# Side-chain substitutions in a nanobody modelled against a four-helix bundle copper-binding protein

Target, a four-helix bundle copper-binding protein from Clostridium: MAIISTAADPYQACIYACGRCAQACYECLDACLNEQDVNPRKNCVRILIECAKMCEMSVGLMAMNAQFAKDHCKLCATICDKCAQECKMVQDEHCQKCAQECTTCAEECNKMSGM

Starting nanobody (VHH): QVQLVESGGGLVQAGGSLRLSCAASGYDGDLYFVGWFRQAPGKEREGVAAMQESYGSPLYADSVKGRFTISRDKGKNTVYLQMDSLKPEDTATYYCAAEASPDSRDNKMQWGQGTQVTVSS

The site lay mainly on the target's helices and was largely polar, with Asp81, Gln85, Glu86, Lys88 and Thr103 alongside the hydrophobic Met89. In the starting complex, the nanobody contacted it through all three CDRs and several framework residues. Residues are numbered sequentially along each chain, not by an antibody scheme.

All structures and binding changes described here were computed, and none was measured. Each step was compared with the template, the best design up to that point.

## Step 1: F33Q + L59H + P102K

Predicted binding after F33Q + L59H + P102K deteriorated sharply. In the template, Phe33 (CDR1) lay against target Lys88, Leu59 (CDR2) rested on target Gln85 and Glu86, and Pro102 (CDR3) grazed target Thr103 and Glu107. All three became polar, and the variant could not be placed reliably on the target. Lost nonpolar contact or a looser CDR3 may have been responsible. The template was kept.

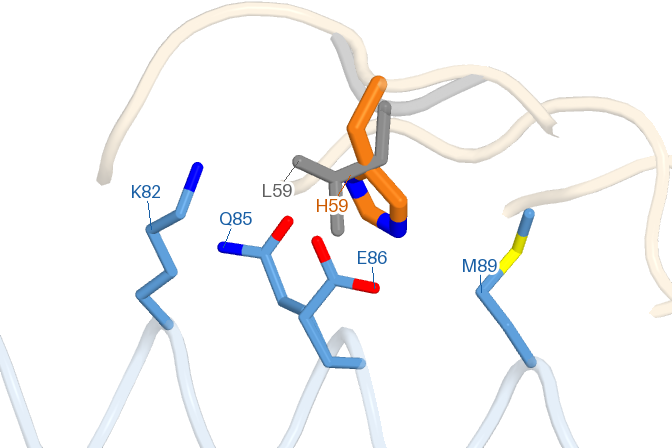
L59H, with the variant laid onto the earlier design's pose, showing the old side chain in gray, the new one in orange and target Lys82, Gln85, Glu86 and Met89 in blue. The close-ups each come from a single predicted structure, whose polar contacts are dashed; a bond that most other predictions lack is treated as absent in the text.

## Step 2: Y32K + F33E + Y55D + S104L

Introduced into the template, Y32K + F33E + Y55D + S104L produced a large loss in predicted binding. Binder Tyr32 and Phe33 had covered target Thr103 and Lys88, while Tyr55 (CDR2) and Ser104 (CDR3) made only glancing contacts. Three aromatic rings gave way to charges, and no dependable pose emerged. Glu33 could in principle have paired with target Lys88, but this did not rescue the combination, which was discarded.

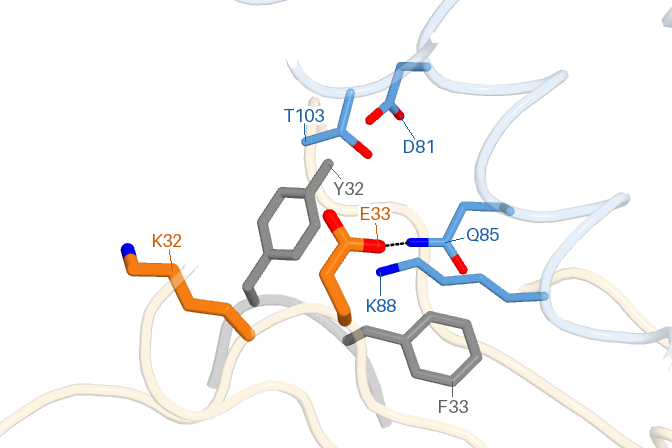
F33E and Y32K with target Asp81, Gln85, Lys88 and Thr103.

## Step 3: F33K + N107Y + M109R

Following F33K + N107Y + M109R, computed affinity decreased steeply. Binder Phe33 and Met109 (CDR3) had both lain along target Lys88, and Asn107 (CDR3) against target Gln100. The variant's placement was uncertain. Two new positive charges near a lysine may have been repulsive, although their effects were not separated. The template was unchanged.

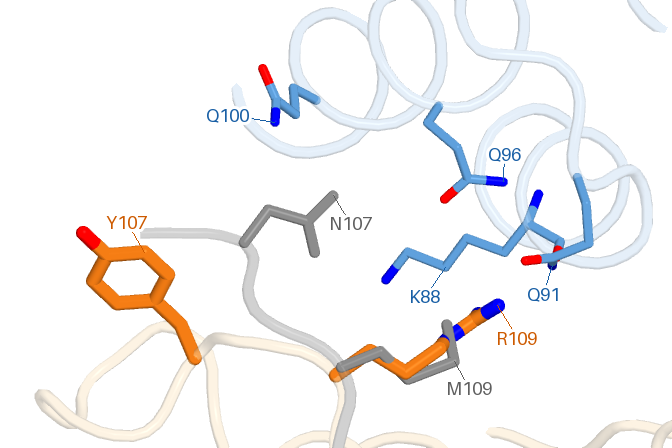
N107Y and M109R, laid onto the earlier design's pose, with target Lys88, Gln91, Gln96 and Gln100.

## Step 4: L59G

The single substitution L59G raised predicted affinity. Where Leu59 had pressed on target Gln85 and Glu86, glycine only brushed these residues, Lys82 and Met89. Elsewhere in CDR2, Ala50 came to rest on target Met89, and Gln52 gained a backbone hydrogen bond with Gln85 and a hydrogen bond to Lys88. Binder Asn107 lost its packing on target Gln100. Removing the leucine probably let CDR2 settle more closely on the helix. This variant became the template.

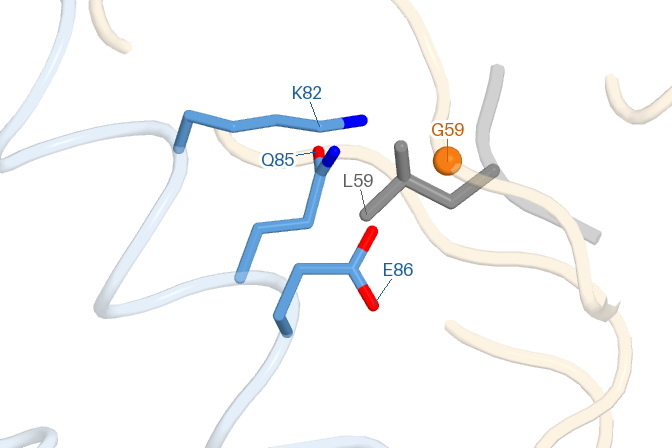
L59G with target Lys82, Gln85 and Glu86.

## Step 5: D28T + Y55V + M109R

D28T + Y55V + M109R was expected to improve binding. Position 28 (CDR1) made no lasting contact with either side chain. Tyr55 had by now formed hydrogen bonds with target Asp81 and Asn110, whereas the compact valine packed against Asp81, Lys82 and Gln85. Arg109 turned methionine's faint contacts into hydrogen bonds with target Gln96 and the Lys88 backbone.

Binder Ser104 also gained a hydrogen bond to target Gln100, while Tyr32 lost its packing on Thr103 and Gln52 lost hydrogen bonds with Asp81 and Gln85. The step did not show which substitution mattered, and all three were carried forward.

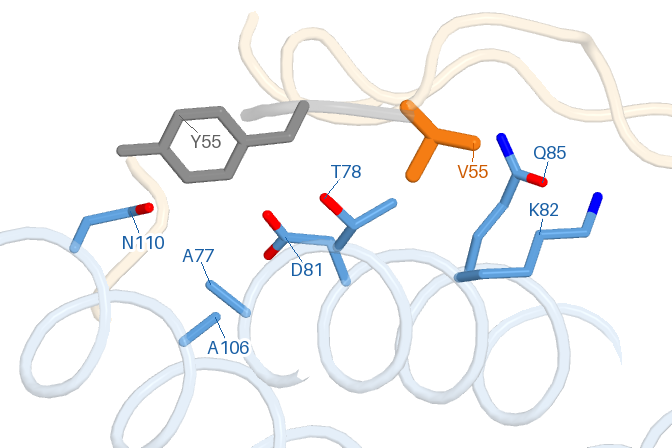
Y55V with target Ala77, Thr78, Asp81, Lys82, Gln85, Ala106 and Asn110.

## Step 6: A100G

A100G appeared to leave predicted affinity about where it was. Neither residue at this CDR3 position touched the target consistently. Other contacts shifted: binder Tyr32 reached target Asp81 and Thr103, and framework Glu44 lost both a salt bridge with target Arg41 and an unfavorable approach to Asp92. These changes may have cancelled out. Ala100 was retained.

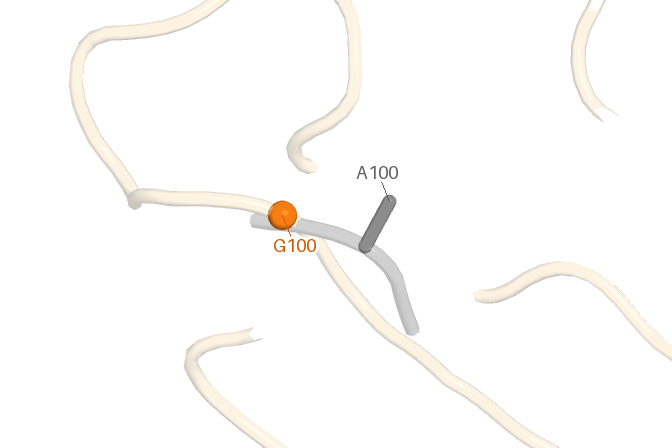
A100G, with no target residue close enough to be drawn.

## Step 7: F33Q + P58T + P102N

Modelled binding after F33Q + P58T + P102N deteriorated greatly. Binder Pro58 (CDR2) had only skimmed target Lys82 and Gln85, and Pro102 had skimmed Thr103 and Glu107. No credible complex was obtained. Replacing both prolines may have loosened the loops, but the Phe33 ring was also removed from target Lys88. The template stood.

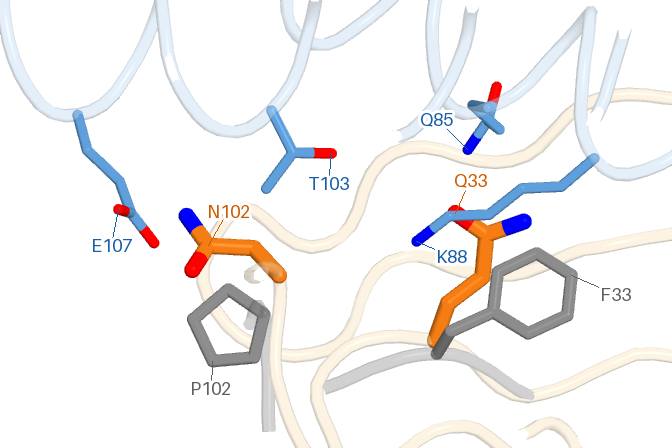
P102N and F33Q, laid onto the earlier design's pose, with target Gln85, Lys88, Thr103 and Glu107.

## Step 8: G59V

In the template, G59V produced essentially no net change in computed binding. Valine packed on target Gln85 and Met89, which glycine had merely grazed, but binder Ala50 lost its contact with Met89. One contact seemed to replace another, suggesting room for a short branched side chain where the longer leucine had been less favorable. Gly59 was kept.

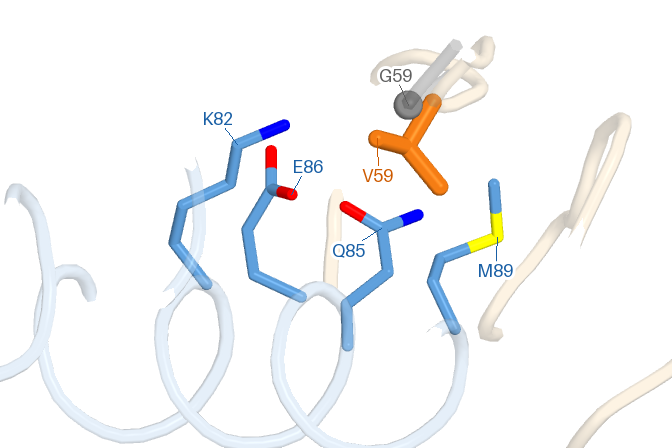
G59V with target Lys82, Gln85, Glu86 and Met89.

## Step 9: F33Y + G59D + S104P + R109N

With F33Y + G59D + S104P + R109N, predicted affinity fell far below that of the template. The pose was unreliable, so explanations remain tentative. Tyr33 preserved a ring but added a hydroxyl, and Asp59 introduced an acid near target Glu86. Pro104 removed the donors with which serine could bond to target Gln100, and Asn109 shortened a side chain that had reached target Lys88 and Gln96. None was adopted.

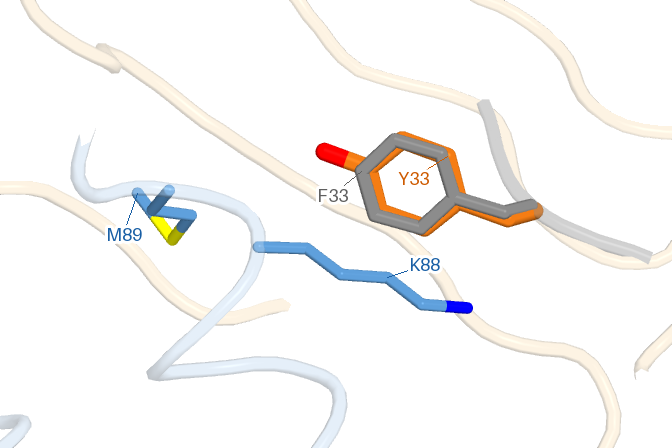
F33Y, laid onto the earlier design's pose, with target Lys88 and Met89.

## Step 10: R109K

R109K was predicted to leave binding about as it was. Lysine kept the hydrogen bond to target Gln96 but not the one to the Lys88 backbone. Binder Gln52 regained its backbone bond with target Gln85, and Ser104 lost a bond to Gln100. Arginine's extra hydrogen bond thus seemed dispensable, although Arg109 stayed in the template.

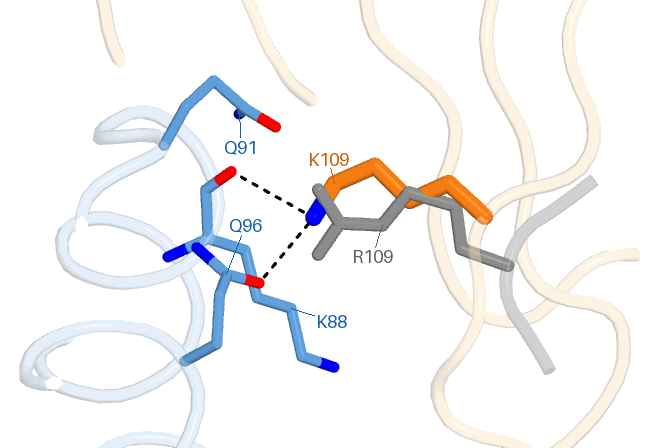
R109K with target Lys88, Gln91 and Gln96.

## Step 11: F33L + S54P + P58L + G59H

F33L + S54P + P58L + G59H left modelled affinity much lower. Binder Ser54 (CDR2) had packed on target Asp81 and hydrogen-bonded to it, which proline could not do as a donor. Leu58 and His59 added bulk near target Lys82 and Gln85, and Leu33 replaced the flat ring on Lys88. No trustworthy pose was found, and the cause could not be assigned. The template was retained.

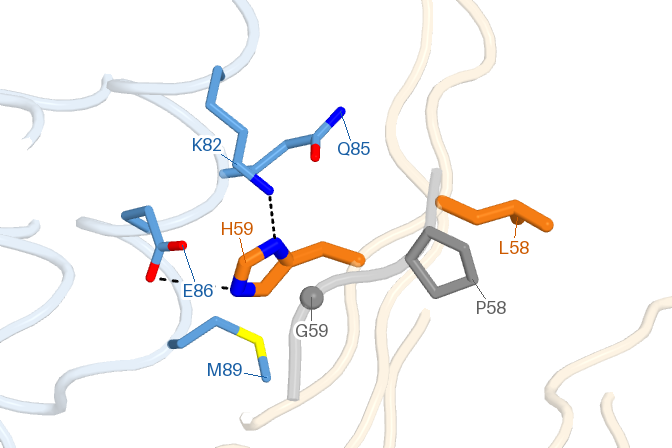
G59H and P58L with target Lys82, Gln85, Glu86 and Met89.

## Step 12: R109M

Predicted binding after the reversion R109M remained comparable. Methionine gave up the hydrogen bonds to target Lys88 and Gln96 and touched them only lightly, while binder Gln52 recovered its backbone bond with Gln85. Position 109 therefore seemed not to need a charge, and the gain in step 5 more likely came from Y55V or D28T, of which only Y55V contacted the target. Arg109 was kept.

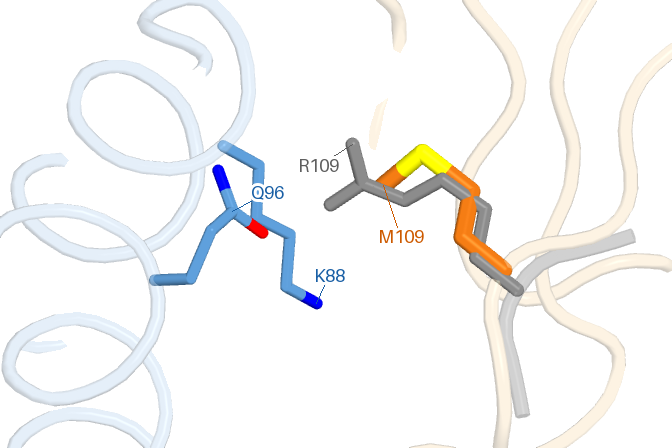
R109M with target Lys88 and Gln96.

## Step 13: E99K + P102K + D103Q

Introducing E99K + P102K + D103Q into CDR3 produced a severe loss in computed binding. Binder Glu99 had packed against target Lys88 and formed a salt bridge with it, whereas Pro102 and Asp103 had made only marginal contacts. The variant had no well-defined pose. Turning an ion pair into a meeting of two lysines was a plausible cause, though it was not tested alone. The template was unchanged.

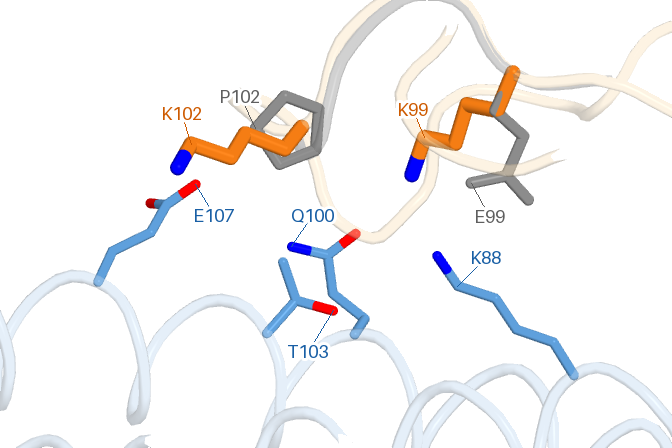
E99K and P102K, laid onto the earlier design's pose, with target Lys88, Gln100, Thr103 and Glu107.

## Step 14: E53N + G56P + D103S + R105K

Following E53N + G56P + D103S + R105K, predicted affinity increased. In CDR2, Glu53 had made no stable contact, but Asn53 packed on target Asp81 and hydrogen-bonded to it. Pro56 just reached target Thr78. In CDR3, Ser103 formed a backbone hydrogen bond with target Glu107, and Lys105 lost arginine's slight contact with Gln100.

Binder Tyr32 engaged target Asp81 and Thr103, Glu44 moved away from Arg41 and Asp92, and Gln52 lost a bond to the Asp81 backbone. Removing two acids near acidic target residues may have eased repulsion, and proline may have stiffened CDR2. The four substitutions entered the template together, their separate contributions unknown.

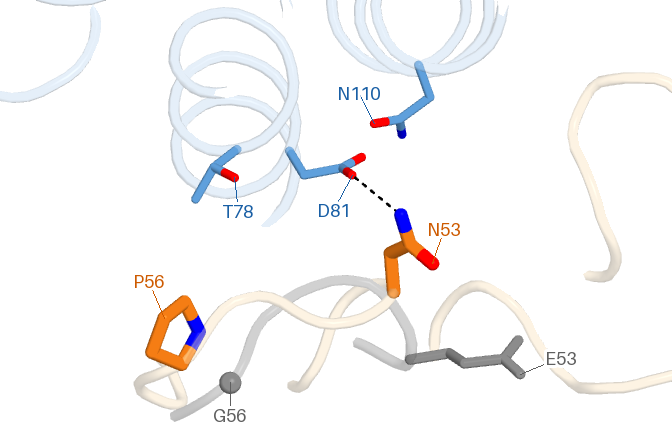
E53N and G56P with target Thr78, Asp81 and Asn110.

## Step 15: F33L + S57A + G59F + P102F

F33L + S57A + G59F + P102F was expected to weaken binding greatly. Binder Ser57 (CDR2) had hydrogen-bonded to target Lys82 and Gln85, and alanine lacked its hydroxyl. Phenylalanines at 59 and 102 may have crowded the helices, particularly as Pro102 now sat against target Thr103 and Glu107. Phe33 was again removed from target Lys88. The variant could not be positioned with confidence and was set aside.

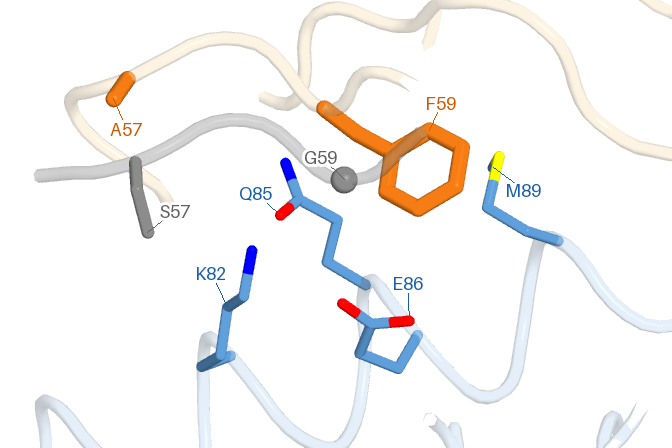
G59F and S57A with target Lys82, Gln85, Glu86 and Met89.

## Step 16: A50S + P102T + R109G

A50S + P102T + R109G left computed affinity far lower. Ser50 and Thr102 preserved the earlier packing and added hydrogen bonds to target Gln85 and Glu107, respectively. Gly109 lost contact with target Lys88 and Gln96. Binder Tyr32 and Gln52 no longer packed on Asp81, Gln52 lost its backbone bond with Gln85, and Glu44 returned toward target Arg41 and Asp92.

The new hydrogen bonds evidently did not compensate. Greater CDR3 flexibility may have contributed, but the contacts did not fully explain the size of the loss. The template was kept.

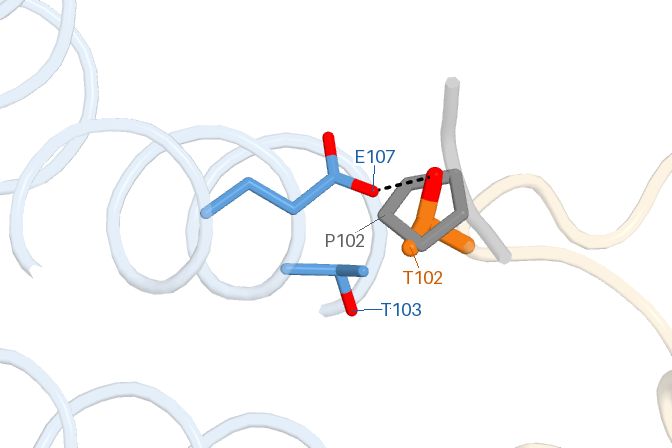
P102T with target Thr103 and Glu107.

## Step 17: Q52H

Predicted binding after Q52H deteriorated. Like glutamine, histidine hydrogen-bonded to target Asp81, Lys88 and Thr103 and kept the backbone bond with Gln85. It added packing on Ala84, Lys88 and Thr103, but neither it nor binder Tyr32 packed on Asp81 any longer. The rigid ring may have fitted less well than the flexible amide, although the contacts alone gave no clear reason. Gln52 was retained.

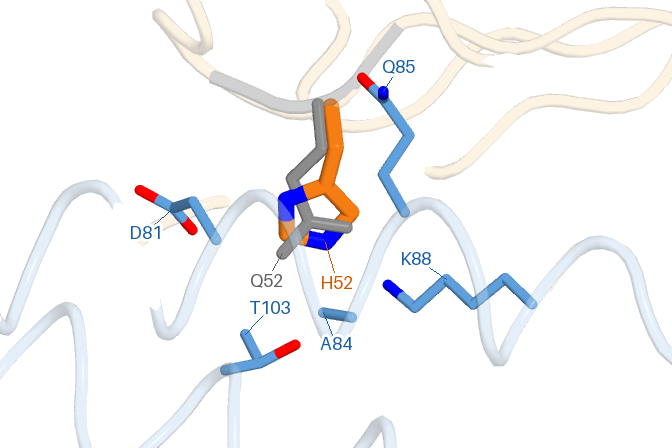
Q52H with target Asp81, Ala84, Gln85, Lys88 and Thr103.

## Final design

The best design was that of step 14, carrying D28T + E53N + Y55V + G56P + L59G + D103S + R105K + M109R. Its predicted binding was far better than that of the starting nanobody, and its interface was modelled with confidence.

Final nanobody: QVQLVESGGGLVQAGGSLRLSCAASGYTGDLYFVGWFRQAPGKEREGVAAMQNSVPSPGYADSVKGRFTISRDKGKNTVYLQMDSLKPEDTATYYCAAEASPSSKDNKRQWGQGTQVTVSS

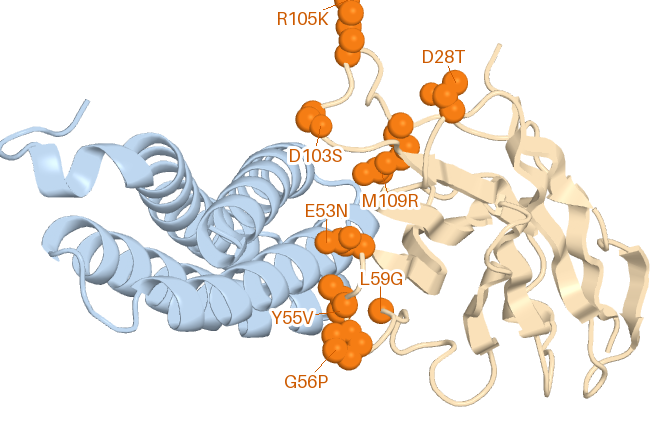
The whole final complex, with the target in pale blue, the binder in pale orange and side chains that differ from the start as orange spheres.

## What the predictions favor at this site

The predictions favored a binder that surrounded target Lys88 with an aromatic ring (Phe33, supported by framework Phe37) and an acid (Glu99). Every variant lacking Phe33, Glu99 or Pro102 fared far worse, but each carried other substitutions, so none of these residues was shown to be essential by itself. Target Met89 was met by binder Phe37, Ala50 and a backbone hydrogen bond from Gly47, and framework Asp62 bonded to target Lys42 and Asn43.

Along target Asp81, Lys82 and Gln85, the favored binder residues were neutral and mostly compact: Gln52, Asn53, Ser57 and Tyr32 for hydrogen bonds, Val55 for packing, and glycine or valine at 59. Near target Thr103 and Glu107, the best design placed Pro102 between the hydrogen-bonding Ser101 and Ser103. Position 109 accepted arginine, lysine or methionine about equally, all of them long and flexible.

The predictions argued most directly against leucine at 59 and histidine at 52. More tentatively, they disfavored replacing Phe33 or Pro102, reversing the charge at 99, shortening residue 109, and placing binder acids near target Asp81, Glu86 or Glu107.